# Designing a minibinder against a MazG catalytic core domain

The target is the putative catalytic core domain of a MazG-type NTP pyrophosphohydrolase from Micromonosporaceae. Its binding site is a mostly helical surface with an adjoining loop.

Target sequence: MDDSIWAAARAARSWLDAANGTGQTELTCRILKLTEEAGEASAAWIGLLGQNPRKGVTHTREDVAAELADVVFTALVAIESLGLDAQTVVGACAGKVRSRLDG

Starting minibinder, 65 residues: GISYFEFNEAVYQAKLEILREVKPDLDDDDIEERADLAFPVLARFFVASGYTVEEAKEMLERILR

Folding the sequences together gives this model.
């Protein structure tokens, strides 16, 4: 059994398709969820920095990392929802970065 | 019909209501902070695409849960 993040993203996409369908509005929600999750990561960082002196430090670096993982996973589900293989798409991105570092 | 301001206000209030359900441990200031994050992007999309208030509210349920 493949329990990779790629398999998890495919399973999550399948679950969402069954629950909510695959119409344009639903696919739009999957894209816009990424924007919202990025905001959550920003909020966690603000909490780590203790920006509200009344509350102090409210988040750890582990909390920030967890929010960033949600951003990554949400993006993978969105790529799968476009009918593309997220591993292939992300792999191409990594290849471009690798090429620039070697170059 | 409703104005852009009335549309945005209704959708923002819906975002606040959903966030209070999803994040019951946050106080009012924190809920407002979370509601403000990303809202300009979401609101511009909803208005530009012509969604009704009811459609935008249903989309927010899917986005925030």
């Amino acid at each position: 059994m493949d329990d990779s993040i790629w398999a998890a993203a495919r399973a999550a996409r399948s679950w969402l398709d069954a629950a909510n369908g695959t119409g344009q509005t639903e696919l739009t929600c999957r894209i816009l969820k990424l924007t919202e999750e990025a905001g959550e990561a920003s909020a966690a960082w603000i909490g780590l920095l203790g920006q509200n002196p009344r509350k102090g430090v409210t988040h750890t670096r582990e909390d920030v990392a967890a929010e960033l993982a949600d951003v990554v996973f949400t993006a993978l589900v969105a790529i799968e929802s476009l009918g593309l293989d997220a591993q292939t798409v992300v792999g191409a991105c990594a290849g471009k970065v690798r090429s620039r570092l070697d170059g | 019909g409703i104005s852009y301001f009335e549309f945005n206000e209704a959708v923002y209030q819906a975002k606040l209501e959903i966030l209070r359900e999803v994040k019951p441990d946050l106080d009012d200031d924190d809920i407002e902070e979370r509601a403000d994050l990303a809202f300009p992007v979401l609101a511009r999309f909803f208005v530009a695409s012509g969604y009704t208030v009811e459609e935008a509210k249903e989309m927010l349920e899917r986005i925030l849960r």

The site runs mainly from target N20 to I46, mixing hydrophobic, small polar and charged side chains, and extends to K55 in the loop. All structures and effects on binding described here are computational predictions, and none has been measured in a laboratory. Each candidate is built on the best design so far, the incumbent, and compared with it.

## The central helix of the site

The first candidate, K15->A in binder helix 1, is expected to leave affinity about the same. The lysine forms a salt bridge with target E36, whereas alanine has no lasting contact, which suggests that this ion pair contributes little. The starting design remains the incumbent.

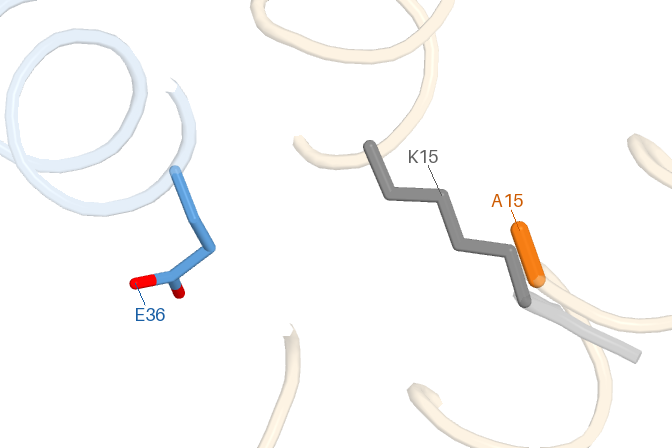
Binder K15->A near target E36, with the old side chain gray, the new one orange and target residues blue. Dashes in these pictures mark polar contacts in a single prediction; the description keeps to bonds found in a majority of the models.

R34->I/F45->Y, both in helix 2, is expected to reduce affinity and is not kept. Binder R34 lies against target E40 and A43 and pairs with the charge of E40, while isoleucine only grazes E40. Tyrosine at 45 stays against target T28 and adds a hydrogen bond to it, but gives up the phenylalanine's contact with target L32. Either loss could be responsible.

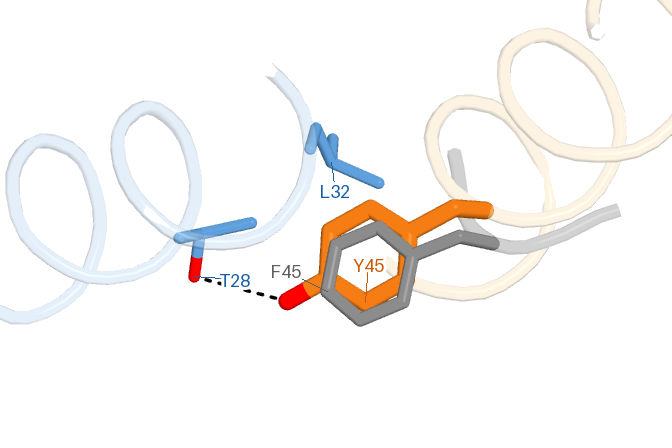
Binder F45->Y with target T28 and L32.

K15->Y/L42->M is expected to give a stronger binder and becomes the incumbent. Tyrosine replaces the salt bridge to target E36 with a hydrogen bond. In helix 2, the flexible methionine rests against E36, where leucine met target L32, and binder loop residue Y51 gains contact with target T25. Neither change can be credited alone.

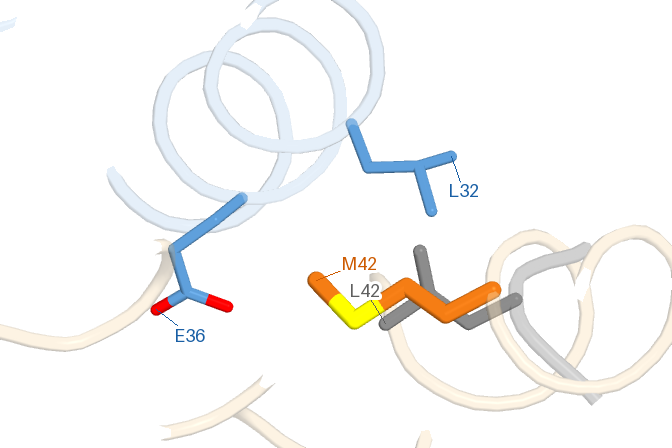
Binder L42->M with target L32 and E36.

With M42->F/R62->T, the expectation is a weaker binder, and the incumbent stands. Phenylalanine spreads across target L32, T35 and E36, but binder F46 loses its hold on L32. In helix 3, threonine keeps the arginine's contact with target C29 without its salt bridge to target E26. Crowding by the ring, the missing charge or both may account for the result.

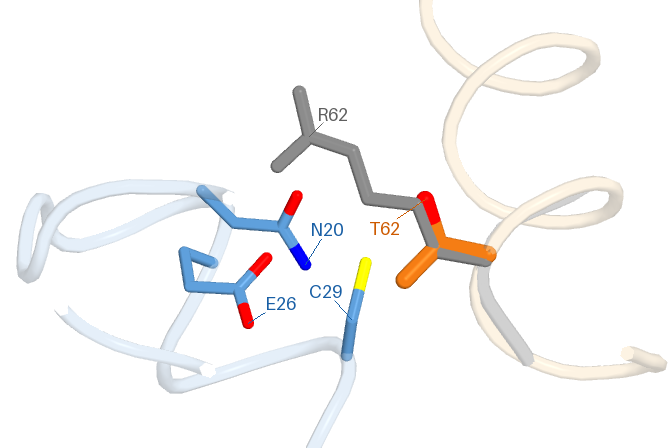
Binder R62->T with target N20, E26 and C29.

A38->S in helix 2 is expected to make little difference to affinity and is set aside. Serine preserves the alanine's contact with target T35 and adds a hydrogen bond to target E36. That bond may only repay the cost of removing water from the hydroxyl.

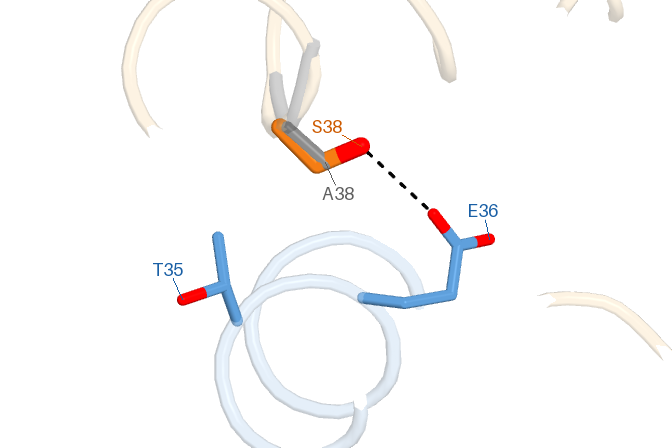
Binder A38->S with target T35 and E36.

## The two ends of the interface

D29->E, early in helix 2, leaves predicted affinity essentially unchanged, so aspartate stays. Both acids form a salt bridge with target R54, and the longer glutamate also hydrogen bonds to target N52. Polar contacts at an interface's edge compete with water, which may explain why the addition counts for little.

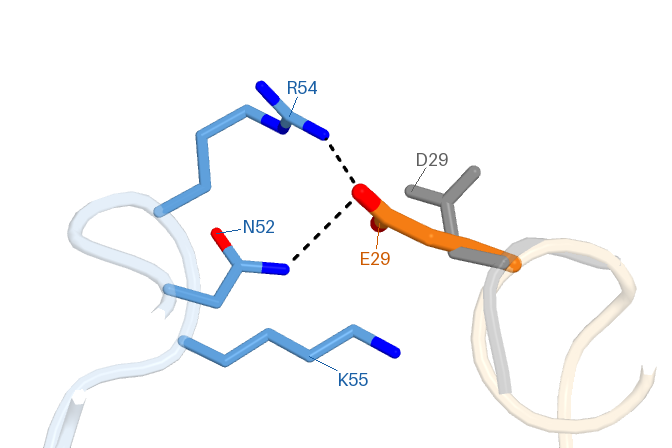
Binder D29->E with target N52, R54 and K55.

Y51->A, in the loop after helix 2, is expected to reduce affinity and is discarded. The tyrosine leans on target T25 at the other end of the site, whereas alanine makes no persistent contact. The large side chain apparently supplies useful packing that a methyl group cannot.

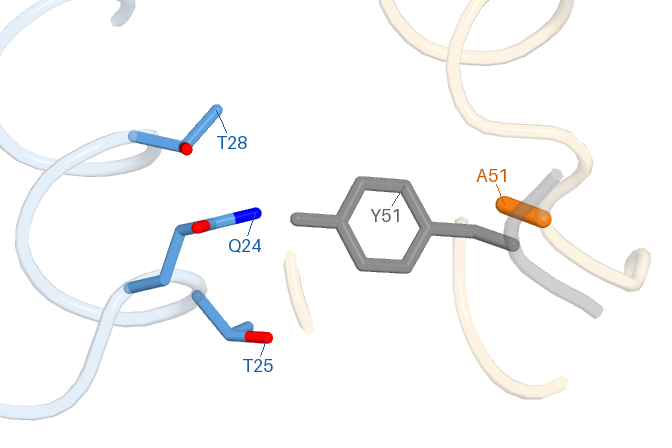
Binder Y51->A with target Q24, T25 and T28.

F45->V is expected to enhance affinity and is carried forward. Valine touches target L32, as phenylalanine does, and the new contact appears elsewhere: binder Y51 now hydrogen bonds to target T28. A plausible reading is that the smaller hydrophobic residue still covers the leucine while leaving room for the loop tyrosine to settle.

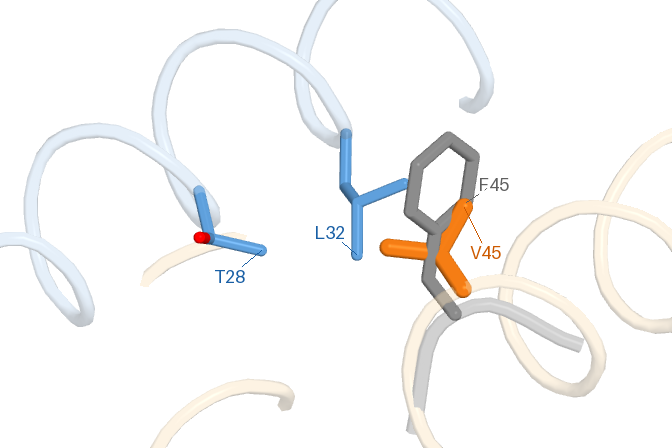
Binder F45->V with target T28 and L32.

S49->L, late in helix 2, is expected to make a stronger binder, and this candidate takes over as incumbent. Serine has no stable contact with the target, leucine only brushes target T28, and binder M42 loses a contact with target L32. These contacts do not explain the gain, although leucine's greater preference for helices could contribute.

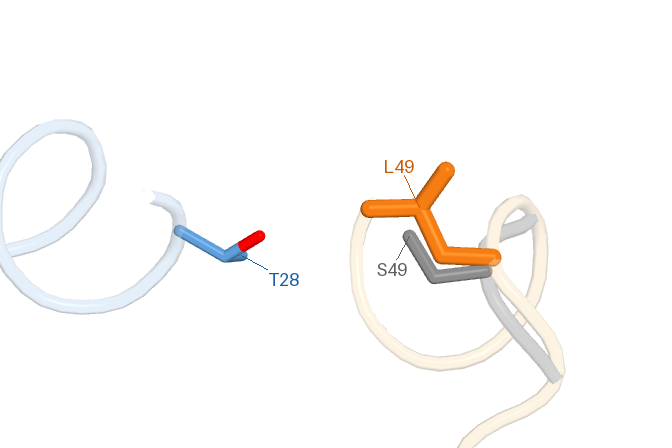
Binder S49->L with target T28.

## The binding face of helix 2

For V41->K, expected affinity is about level with the incumbent's, and valine is retained. Both side chains lie against target T35. The hydrocarbon portion of lysine can probably stand in for valine while its charged tip remains in water.

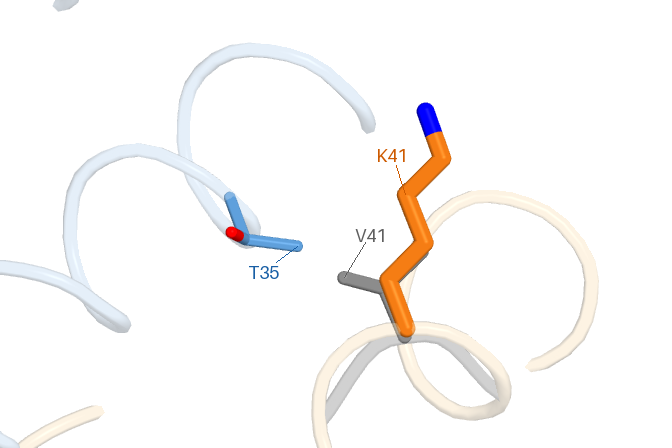
Binder V41->K with target T35.

R34->V is expected to yield a weaker binder and is dropped. Arginine packs against target E40 and forms a salt bridge with it, while valine scarcely reaches target E40 and A43. Binder Y15 also loses its hydrogen bond to target E36. New contacts from binder K23, M42 and I63, to target E40, T35 and K33 respectively, do not compensate. Position 34 appears to need length, positive charge or both.

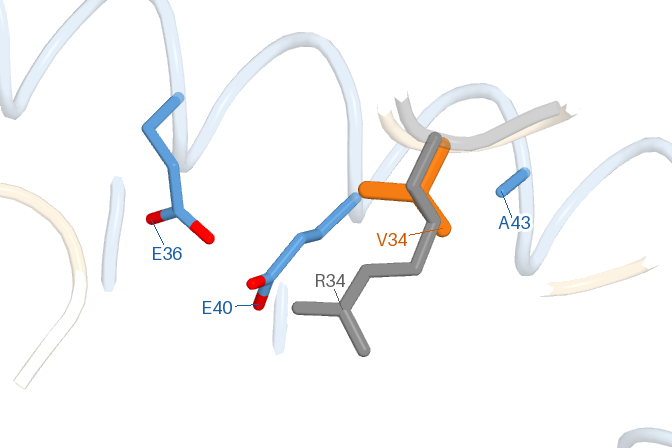
Binder R34->V with target E36, E40 and A43.

M42->R is expected to reduce affinity sharply, so methionine stays. In place of simple packing against target E36, arginine offers a salt bridge to it, a hydrogen bond to target T35 and contact with target L32. Binder A38, however, no longer meets T35. Accommodating a bulky charged group in the middle of the interface may cost much more than the new bonds return.

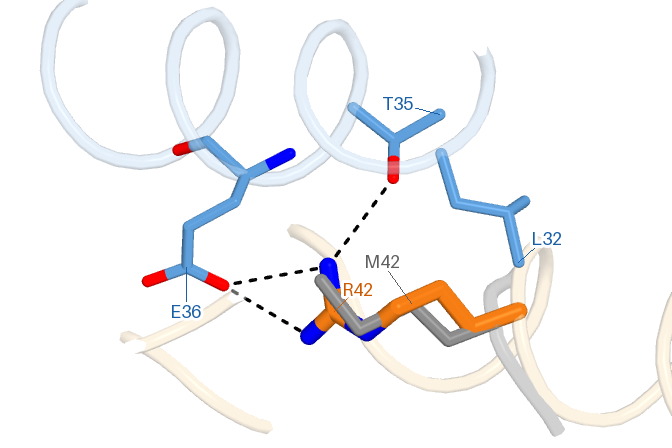
Binder M42->R with target L32, T35 and E36.

V45->F, which restores the starting residue, is expected to weaken binding and is not adopted. Contact with target L32 persists, but the hydrogen bond from binder Y51 to target T28 disappears. This mirrors the earlier change at 45 and supports the inference that a ring here interferes with the loop tyrosine.

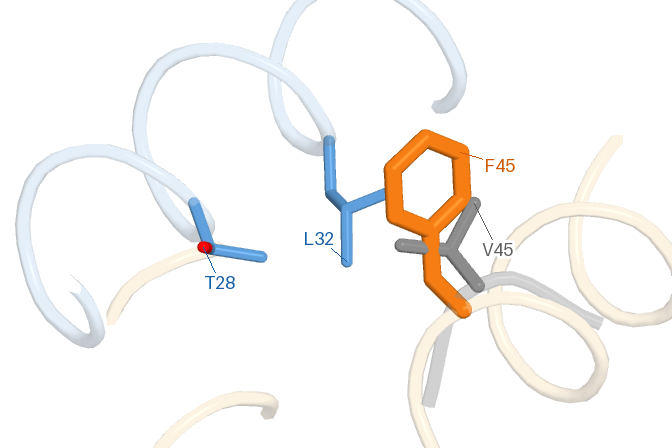
Binder V45->F with target T28 and L32.

## Helix 3 and the flanks of the site

I63->W in helix 3 is expected to produce a much weaker binder and is rejected. Isoleucine fits against target C29 and L32, with a backbone hydrogen bond to target K33. Tryptophan keeps that packing but bonds to the backbone of C29 instead. Binder Y15 loses its bond to target E36, and binder Y51 parts from target T25 and T28, although binder K23 and L49 gain contacts. Such scattered effects suggest that the large indole shifts the whole binder.

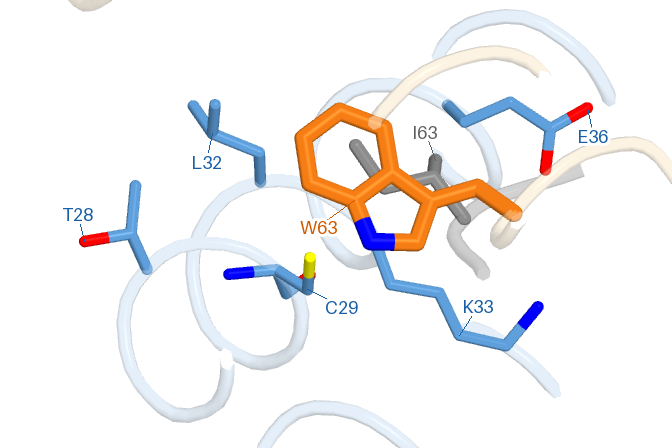
Binder I63->W with target T28, C29, L32, K33 and E36.

R62->K has no appreciable effect on expected affinity, and the incumbent keeps arginine. Lysine reproduces both the salt bridge to target E26 and the contact with target C29, so either long, positive side chain seems to serve.

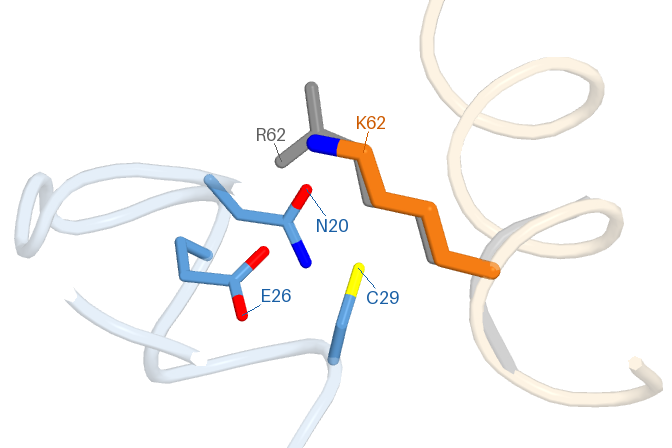
Binder R62->K with target N20, E26 and C29.

The candidate carrying R34->K is expected to bind about as well as the incumbent, which it does not replace. Lysine loses the arginine's packing against target E40 but preserves the salt bridge. Set beside the valine result, this points to the charge pair as the useful feature.

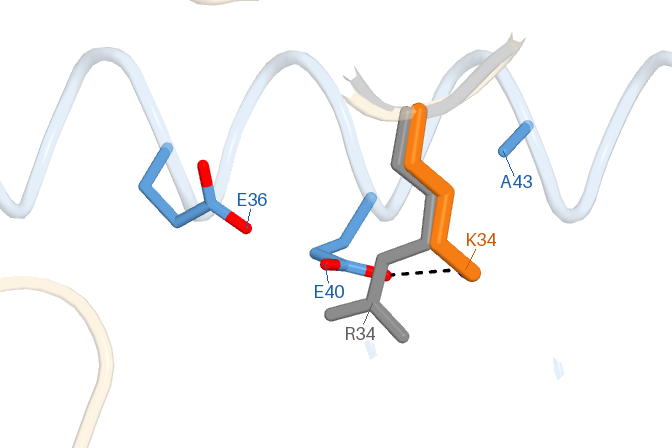
Binder R34->K with target E36, E40 and A43.

L37->A in helix 2 is expected to lower affinity, and leucine is kept. Leucine spans target G39, S42 and A43, whereas alanine reaches only G39. These small target residues leave a shallow surface that the binder probably has to fill with a larger side chain of its own.

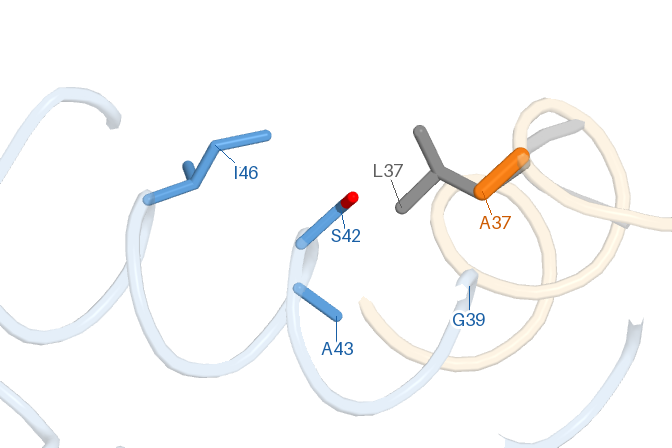
Binder L37->A with target G39, S42, A43 and I46.

R62->H/L64->R, both in helix 3, is expected to reduce affinity greatly and is not carried forward. Histidine still touches target C29 but exchanges the salt bridge to target E26 for a hydrogen bond. Arginine at 64 keeps the leucine's contact with target E36 and adds a salt bridge. Meanwhile, binder M42 moves from E36 to target L32 and binder Y51 loses target T25 and T28, despite gains by binder K23 and R34. The changes cannot be separated, but the result echoes that of placing arginine beside E36 from position 42.

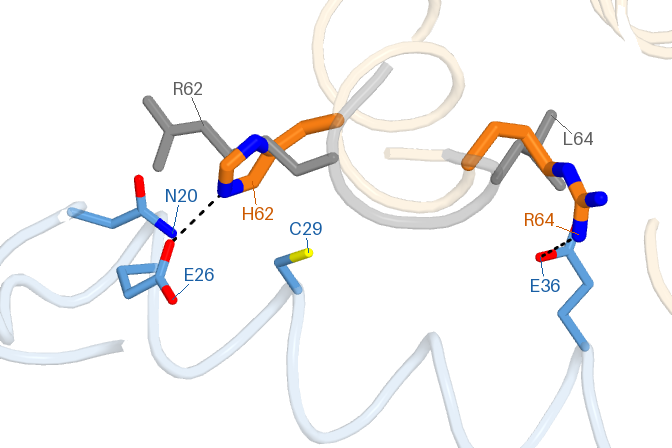
Binder R62->H/L64->R with target N20, E26, C29 and E36.

## The interface as a whole

The best design overall carries K15->Y/L42->M/F45->V/S49->L. It is expected to be a much stronger binder than the starting design, and its interface is predicted with confidence.

Final sequence: GISYFEFNEAVYQAYLEILREVKPDLDDDDIEERADLAFPVMARVFVALGYTVEEAKEMLERILR

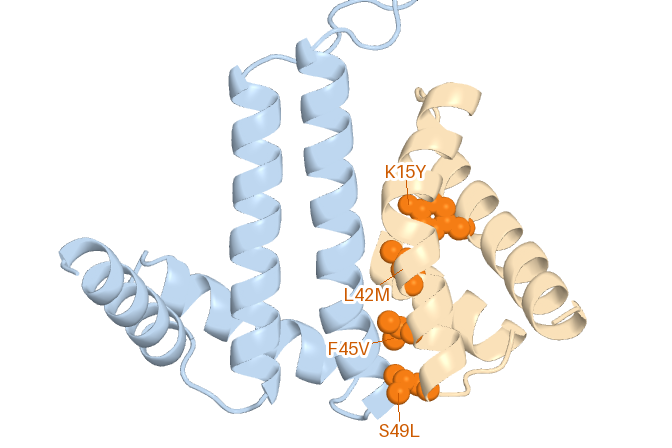
The final complex, with the target pale blue, the binder pale orange and the side chains that differ from the start shown as orange spheres.

The predictions favor a hydrophobic center built largely from side chains of moderate size. Binder V45, F46 and I63 gather around target L32, binder M59 covers target T25, T28 and C29, and binder L37 fills the surface at target G39, S42 and A43. Binder positions 38 and 41, against target T35, tolerate serine and lysine respectively. Toward target T25 and T28, the preferred binder has tyrosine at 51, a compact residue at 45 and leucine at 49.

Charge is favored on the flanks, with arginine or lysine at binder positions 34 and 62 facing target E40 and E26. Binder D27 and D30 also pair with target K55, though neither is varied here. Target E36, despite its charge, is best met in these models by uncharged binder residues: Y15, M42 and L64. The predictions argue against arginine at binder position 42, large rings at 45 or 63, and short replacements at 34, 37 or 51. They also caution against histidine at 62 combined with arginine at 64, and more generally against gaining a polar bond at the expense of the surrounding fit.